# Designing a nanobody against a dinitrogenase iron-molybdenum cofactor biosynthesis domain

The target is a dinitrogenase iron-molybdenum cofactor biosynthesis domain-containing protein from a Candidatus Bathyarchaeota archaeon.

Target sequence: MVKLKIAVPTKAYAGLEDVVSEVFGKAKTFTIVEVENGQIRNVHVIDNPAASYDYGSGPVAVKTLADLKVDFVLAAELGPGASGLLEHHNIRKVLVKPNTKVSDAVKENVAKLKV

Starting nanobody (the binder), numbered sequentially along the chain: QVQLVESGGGSVQAGGSLRLSCAASGNISDIYNYGWFRQAPGKEREGVAALNLSVGKTYYADSVKGRFTVSLDNAKNTVYLQMNSLKPEDTALYYCAASRINFISSRFGPSYFNYWGQGTQVTVSA

The predicted pose of the binder on its target:
Amino acid sequence: MVKLKIAVPTKAYAGLEDVVSEVFGKAKTFTIVEVENGQIRNVHVIDNPAASYDYGSGPVAVKTLADLKVDFVLAAELGPGASGLLEHHNIRKVLVKPNTKVSDAVKENVAKLKV
Amino acid sequence: QVQLVESGGGSVQAGGSLRLSCAASGNISDIYNYGWFRQAPGKEREGVAALNLSVGKTYYADSVKGRFTVSLDNAKNTVYLQMNSLKPEDTALYYCAASRINFISSRFGPSYFNYWGQGTQVTVSA
Repeated sequence: MVKLKIAVPTKAYAGLEDVVSEVFGKAKTFTIVEVENGQIRNVHVIDNPAASYDYGSGPVAVKTLADLKVDFVLAAELGPGASGLLEHHNIRKVLVKPNTKVSDAVKENVAKLKV
Repeated sequence: QVQLVESGGGSVQAGGSLRLSCAASGNISDIYNYGWFRQAPGKEREGVAALNLSVGKTYYADSVKGRFTVSLDNAKNTVYLQMNSLKPEDTALYYCAASRINFISSRFGPSYFNYWGQGTQVTVSA
């Protein structure tokens, strides 16, 4: 019985029908997907408080995900600052192609997310 | 395993009304959402209406808001779509869908739904 909380930086509010954002820190939203035993069980979308920042968005975005107790981030790109902060909070990263549909990104990677 | 059986489709003149029914059976205790989708020839399946059971809220596509109403009869485990002021562009195959995913979103799509009925045809004449 494995429960995982996955964050995906996304472009809008469509959740599983949305796509992976090209960017992490200034992504408009995060889609939060909870998986139990390889099956999606909960999905909600949050605004990224960092999206409006001129600079420093990476640390704010990571803090937001850490407060939500996220286990994994599926992202297209992560700068070294964001990557280091994710590691500090024990949030694992998985690189995925930008513009991949969220449902596909999660389902294609769920077996790799067993940690 | 959830079975969904739609009924109530048919032909109607523009401006008319129809009520679609969807009888849900099987292991339905963990269903969090019911929805109605439609697909016209040559188009993608699109969301029409949804009912979230956790918070008791309904959601509608902009194209049907104010004309369609989704509801649930818990005693009969039957989801309804009341369709008023029908237009020729409402012509489509209408599907009932059910989801075990707990989500709260007014922007729902087919990826959220685990179970699907076979569909019932609605045809609206000008």

All structures here, and all verdicts on whether a change helps, harms or preserves binding, are computed rather than measured.

1. Binder G109, in CDR3, only grazes the target's E17. What happens with G109R, which puts a positive charge near that glutamate? The modelled interface deteriorates sharply, and the candidate has no reliable placement on the target. Whatever attraction the charges offer, the position may lack room for arginine or depend on glycine's backbone freedom. The starting design remains the incumbent, the best so far.

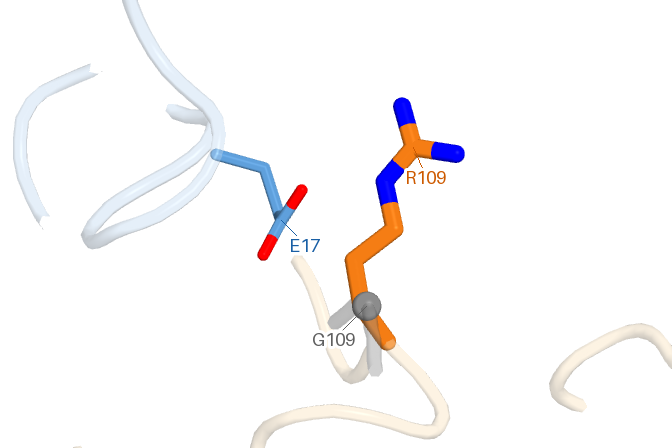
G109R beside target E17, with the old side chain in gray, the new one in orange and target residues in blue, as in all close-ups. Only one of the repeated predictions is pictured each time, with dashes for its possible hydrogen bonds; the text goes by what most predictions agree on, which may be fewer bonds.

2. How does uncharged leucine fare at the same spot next to target E17, as G109L? It is predicted to be severely damaging, again leaving no dependable binding pose. Two chemically different replacements share one fate, which suggests that the loop needs glycine's small size or flexibility.

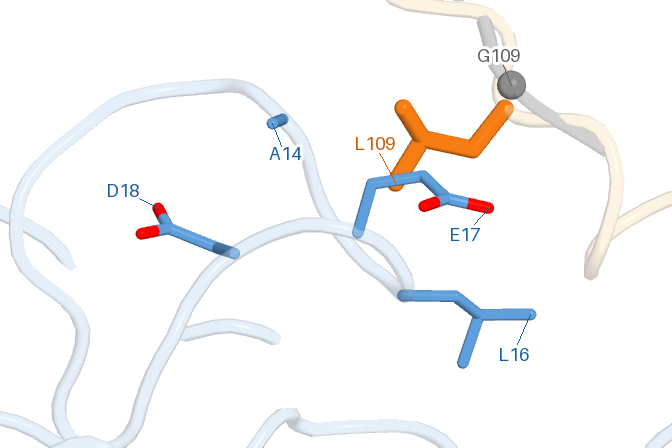
G109L laid onto the earlier design's pose, near target A14, L16, E17 and D18.

3. In CDR3, binder R100 brushes target R41, I101 rests against target I40, N42 and V43, and N102 makes backbone-to-backbone hydrogen bonds with target R41 and V43. Binder S111 hydrogen-bonds to the target's E17, K101 and S103. What does R100H/I101V/N102T/S111D do? This candidate is predicted to bind far more weakly, and its position on the target becomes uncertain. With four simultaneous substitutions, the result alone cannot say which is responsible.

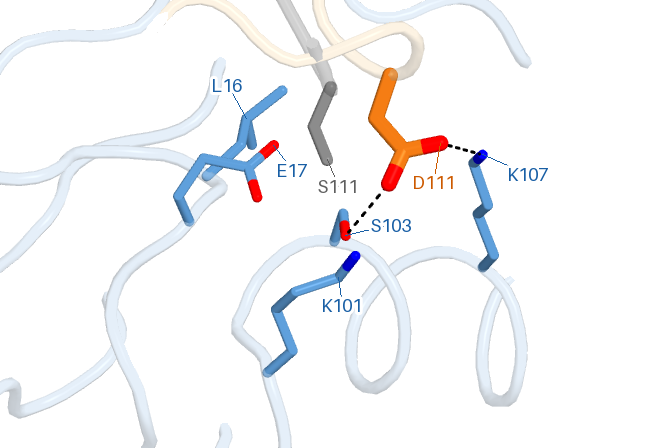
S111D with target L16, E17, K101, S103 and K107.

4. What about S111D alone? Besides its side-chain hydrogen bonds, the serine packs against target E17 and bonds to it through its backbone. The substitution is predicted to be highly damaging, with no trustworthy pose, so it would have been enough to sink the previous candidate. Aspartate probably suffers from placing a larger, negatively charged group beside the target's glutamate.

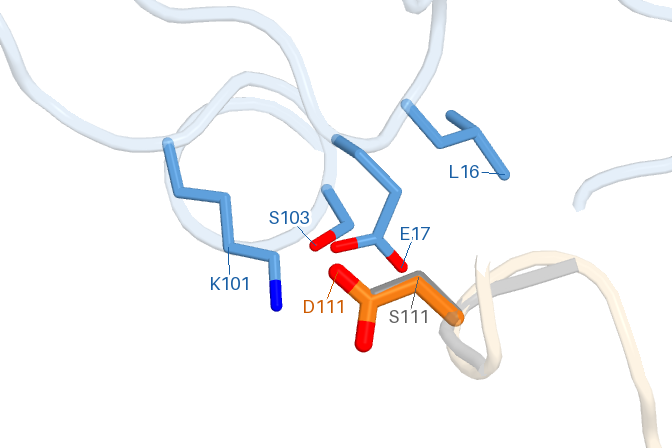
S111D laid onto the earlier design's pose, among target L16, E17, K101 and S103.

5. Asparagine is about the size of aspartate but neutral. Can S111N take over the serine's bonds to target E17, K101 and S103? The modelled interface again deteriorates drastically, and no clear pose emerges. Charge repulsion therefore cannot be the whole explanation. The site seems to require the short reach and particular geometry of serine's hydroxyl.

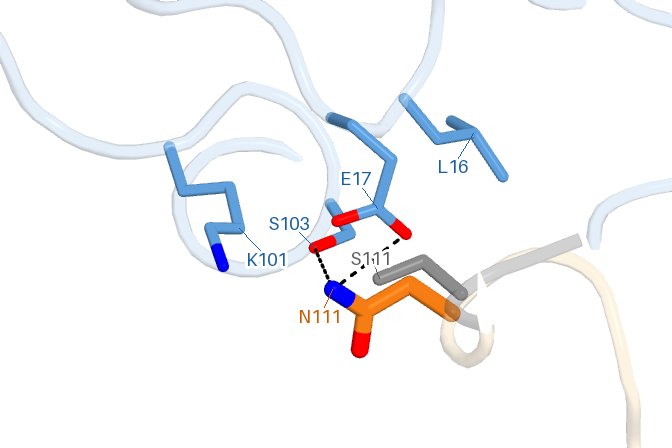
S111N with target L16, E17, K101 and S103.

6. Binder R100 makes only glancing contact with target R41, another arginine. What follows from R100F? The candidate is predicted to bind more tightly and becomes the incumbent. F100 packs against Q39 and R41 on a target strand. The substitution removes a pairing of like charges and supplies a flat ring that can lie against long polar side chains, and either effect could contribute.

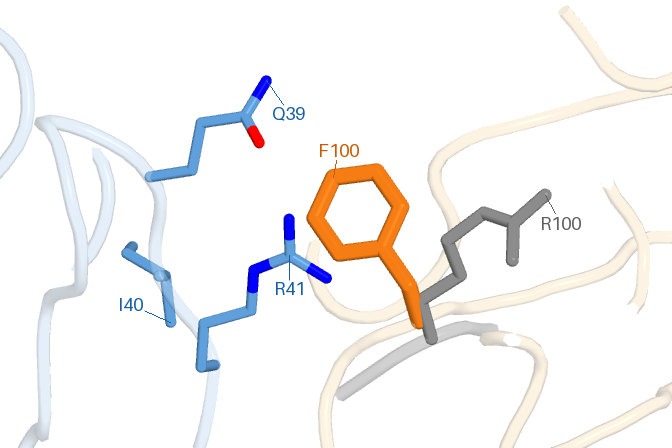
R100F beside target Q39, I40 and R41.

7. In the incumbent, binder D30 in CDR1 and R107 in CDR3 have no lasting target contact, while F100 lies on target Q39 and R41. Binder Y112 hydrogen-bonds to the backbone of target A14 and L16 and packs against L16, E17 and V43. How does D30Y/F100Y/R107W/Y112K fare? Much weaker binding is predicted, with no settled pose. Losing the well-connected Y112 is a plausible cause, though the four effects cannot be separated.

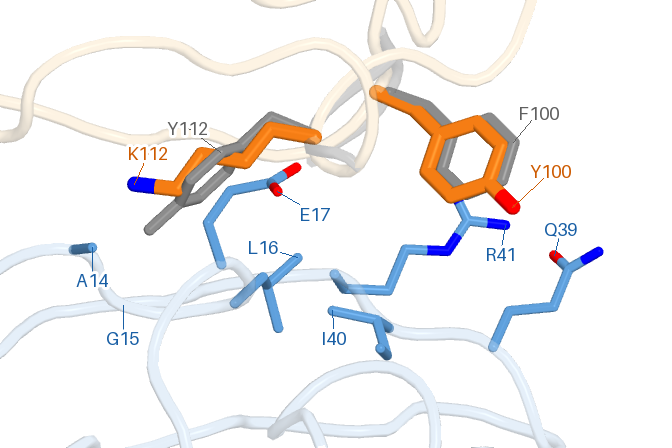
F100Y and Y112K laid onto the earlier design's pose, near target A14, G15, L16, E17, Q39, I40 and R41.

8. Binder R107 lay against target Y13 in the starting design but has no steady partner in the incumbent. What comes of R107Y? The modelled interface improves, and the substitution is carried forward with R100F. Y107 packs against Y13 and A14 in a target loop. An aromatic ring probably suits this tyrosine and alanine surface better than a flexible, charged chain does.

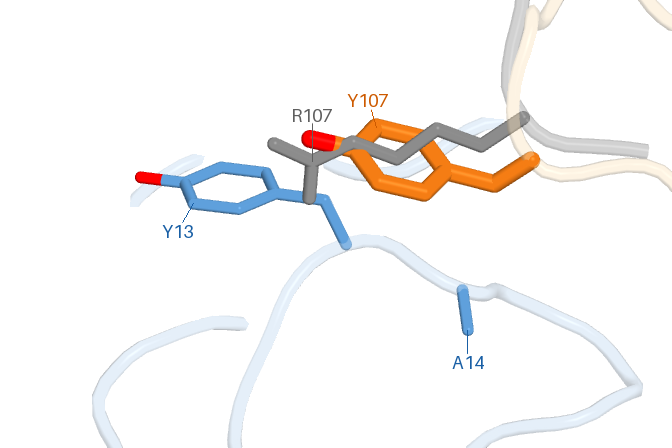
R107Y with target Y13 and A14.

9. Binder I28, Y32 and N33, in CDR1, make no persistent contact with the target, and F103, in CDR3, just reaches target V43. What is the effect of I28T/Y32N/N33Y/F103W? The combination is predicted to be advantageous, and all four substitutions enter the incumbent. W103 packs against V43, while the CDR1 positions still make no steady contact. Binder I101 loses its packing on target N42, and binder S111 its hydrogen bond to target K101. The larger ring may cover the valine better, but indirect help from CDR1 is also possible, so no single substitution can take the credit.

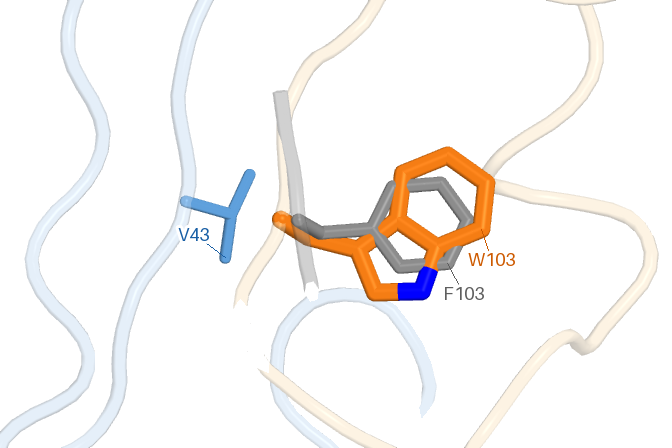
F103W beside target V43.

10. Binder T58, in CDR2, has no regular contact with the target. Does restricting its backbone with T58P matter? The substitution is predicted to be tolerated, with the candidate about level with the incumbent. P58 makes no steady contact either, consistent with a position away from the interface. The incumbent keeps its threonine.

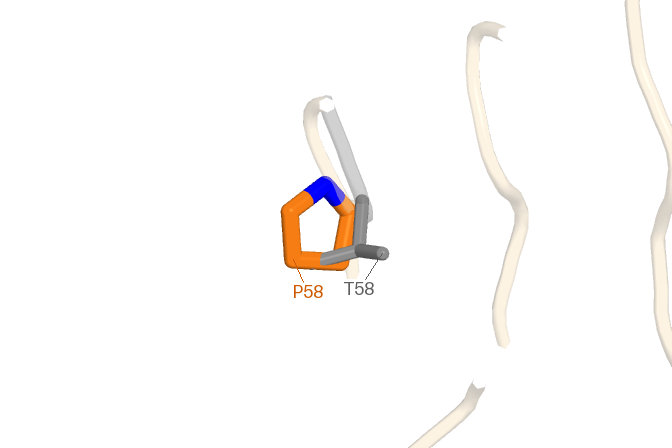
T58P, with no target residue close enough to be drawn.

11. Binder S111 now hydrogen-bonds to target E17 and S103 and still packs against E17. What does S111K, with a charge opposite to that glutamate's, bring? The prediction is for far weaker binding, without a convincing pose. Negative, neutral and positive replacements have all been damaging here. Each is larger than serine, which points to a tight site where fit matters more than charge.

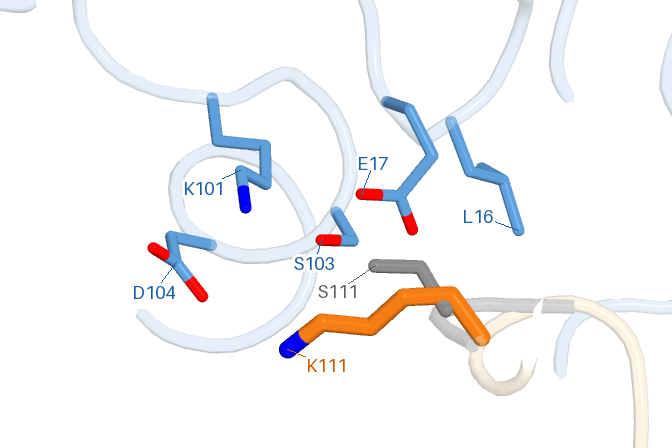
S111K among target L16, E17, K101, S103 and D104.

12. Binder Y112 bonds to the backbone of target A14 and L16, with its ring against target L16, E17 and V43. Is a hydroxyl on a shorter side chain enough, as in Y112S? The modelled interface deteriorates greatly. S112 merely skims L16 and E17, the hydrogen bonds and V43 contact are gone, and neighbouring binder S111 stops packing on E17. Tyrosine's ring apparently both fills the space and holds the hydroxyl within reach of the target backbone.

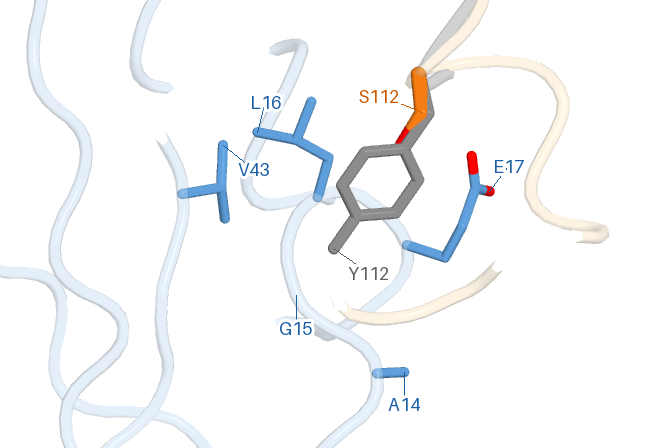
Y112S with target A14, G15, L16, E17 and V43.

13. Binder P110 sits between G109 and S111 and touches target E17 only lightly. What happens with P110L? It is predicted to be very damaging, even though L110 gains a backbone hydrogen bond to E17. The contacts do not explain this result. Proline may hold the loop in a shape that presents S111 and Y112 to the target.

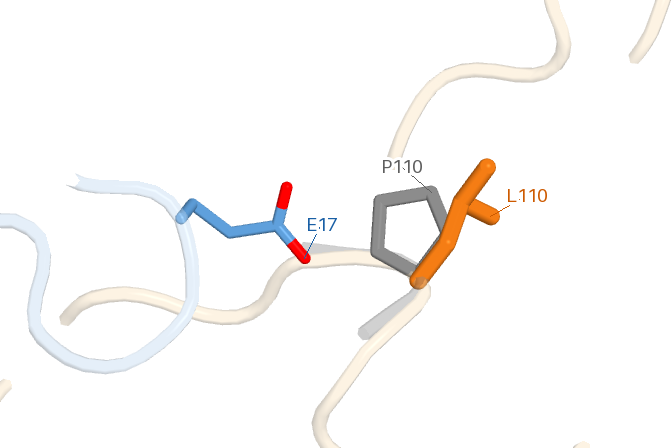
P110L beside target E17.

14. Binder Y107 lies against target Y13 and A14. Now that other positions have changed, how does restoring arginine with Y107R turn out? This candidate is predicted to bind more weakly than the incumbent. R107 again finds no steady partner, supporting the idea that tyrosine's advantage comes from packing on that loop.

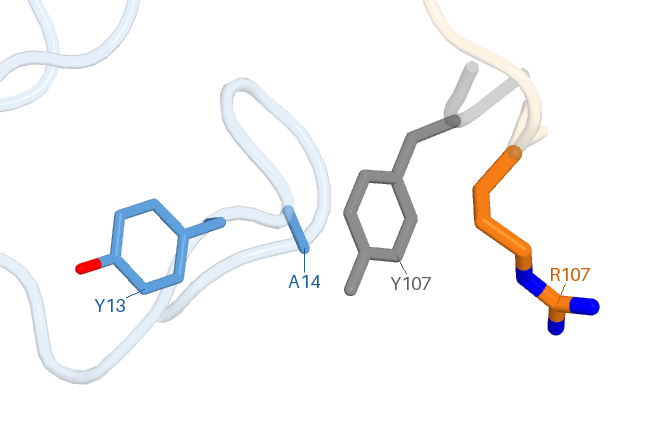
Y107R near target Y13 and A14.

15. Methionine is hydrophobic and flexible but has no ring. Can Y107M stand in for the tyrosine on target Y13 and A14? The modelled interface deteriorates, and Y107 stays. M107 keeps the contact with A14 but misses Y13. Hydrophobic character alone seems insufficient, and a broad aromatic side chain may be needed to cover both residues.

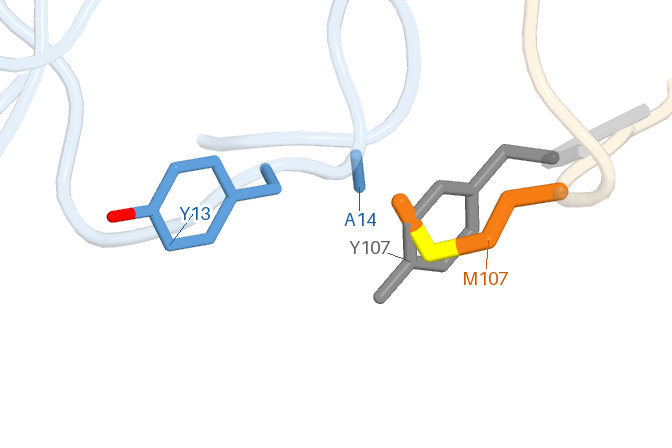
Y107M near target Y13 and A14.

16. Binder F100 packs on target Q39 and R41, W103 rests on target V43, and I104 grazes that same valine. Binder Y112 contacts target A14, L16, E17 and V43. What results from F100E/W103F/I104S/Y112D? The set is predicted to be severely damaging, and the binder can no longer be placed with confidence. Given the result with Y112S, removing that tyrosine could be sufficient, and aspartate also brings a negative charge near target E17. The other three substitutions cannot be judged individually.

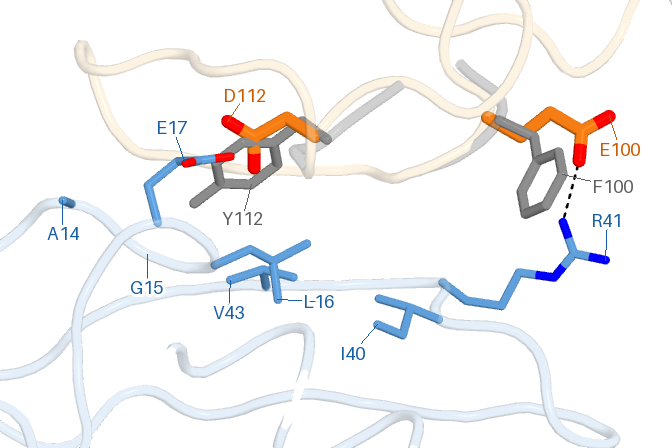
Y112D and F100E with target A14, G15, L16, E17, I40, R41 and V43.

17. Leucine is nonpolar like phenylalanine, but smaller and branched. What does F100L do to the packing on target Q39 and R41? Weaker binding is predicted, so the incumbent stands. L100 loses Q39 and only brushes R41, and although binder I101 regains its contact with target N42, that does not compensate. Since leucine is also uncharged, phenylalanine's value probably lies at least partly in its broad, flat face.

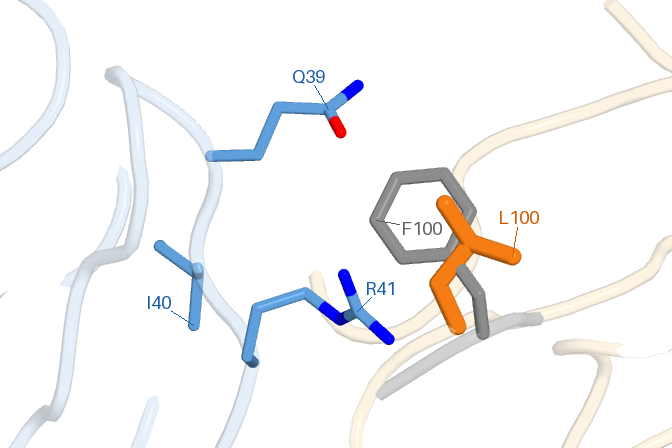
F100L beside target Q39, I40 and R41.

The best design overall is candidate 9, which carries I28T/Y32N/N33Y/R100F/F103W/R107Y. It is predicted to bind far more tightly than the starting nanobody, although confidence in its modelled interface is only moderate.

Final sequence: QVQLVESGGGSVQAGGSLRLSCAASGNTSDINYYGWFRQAPGKEREGVAALNLSVGKTYYADSVKGRFTVSLDNAKNTVYLQMNSLKPEDTALYYCAASFINWISSYFGPSYFNYWGQGTQVTVSA

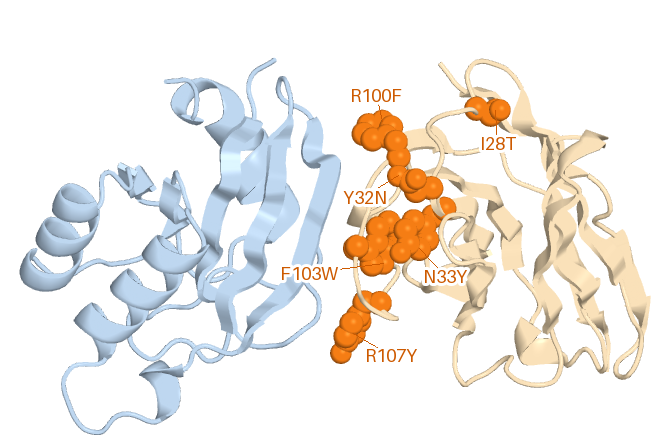
The whole final complex, with the target in pale blue, the binder in pale orange and the side chains that differ from the start as orange spheres.

The predictions favor a binder whose CDR3 engages two neighbouring parts of this target. Along the target strand from Q39 to V43, they favor phenylalanine at binder position 100, lying on Q39 and R41, over arginine or leucine. Binder I101 packs on target I40, and binder N102 pairs through its backbone with target R41 and V43, though neither was changed alone. Binder W103 covers V43, but its benefit was seen only alongside the CDR1 substitutions.

At the target loop from Y13 to E17, the predictions favor two binder tyrosines. Y107 spans Y13 and A14, where arginine and methionine do less well. Y112 combines packing on L16, E17 and V43 with hydrogen bonds to the backbone of A14 and L16. Binder position 111 calls for serine, whose small hydroxyl group bonds to target E17 and S103.

The changes to avoid, by these predictions, are enlarging binder S111, removing the ring at 100, 107 or 112, and replacing G109 or P110, which probably shape the loop despite hardly touching the target. Placing a positive charge near target E17 was damaging at both 109 and 111, whereas aromatic rings on the target's Q39/R41 and Y13/A14 surfaces gave the clearest predicted gains.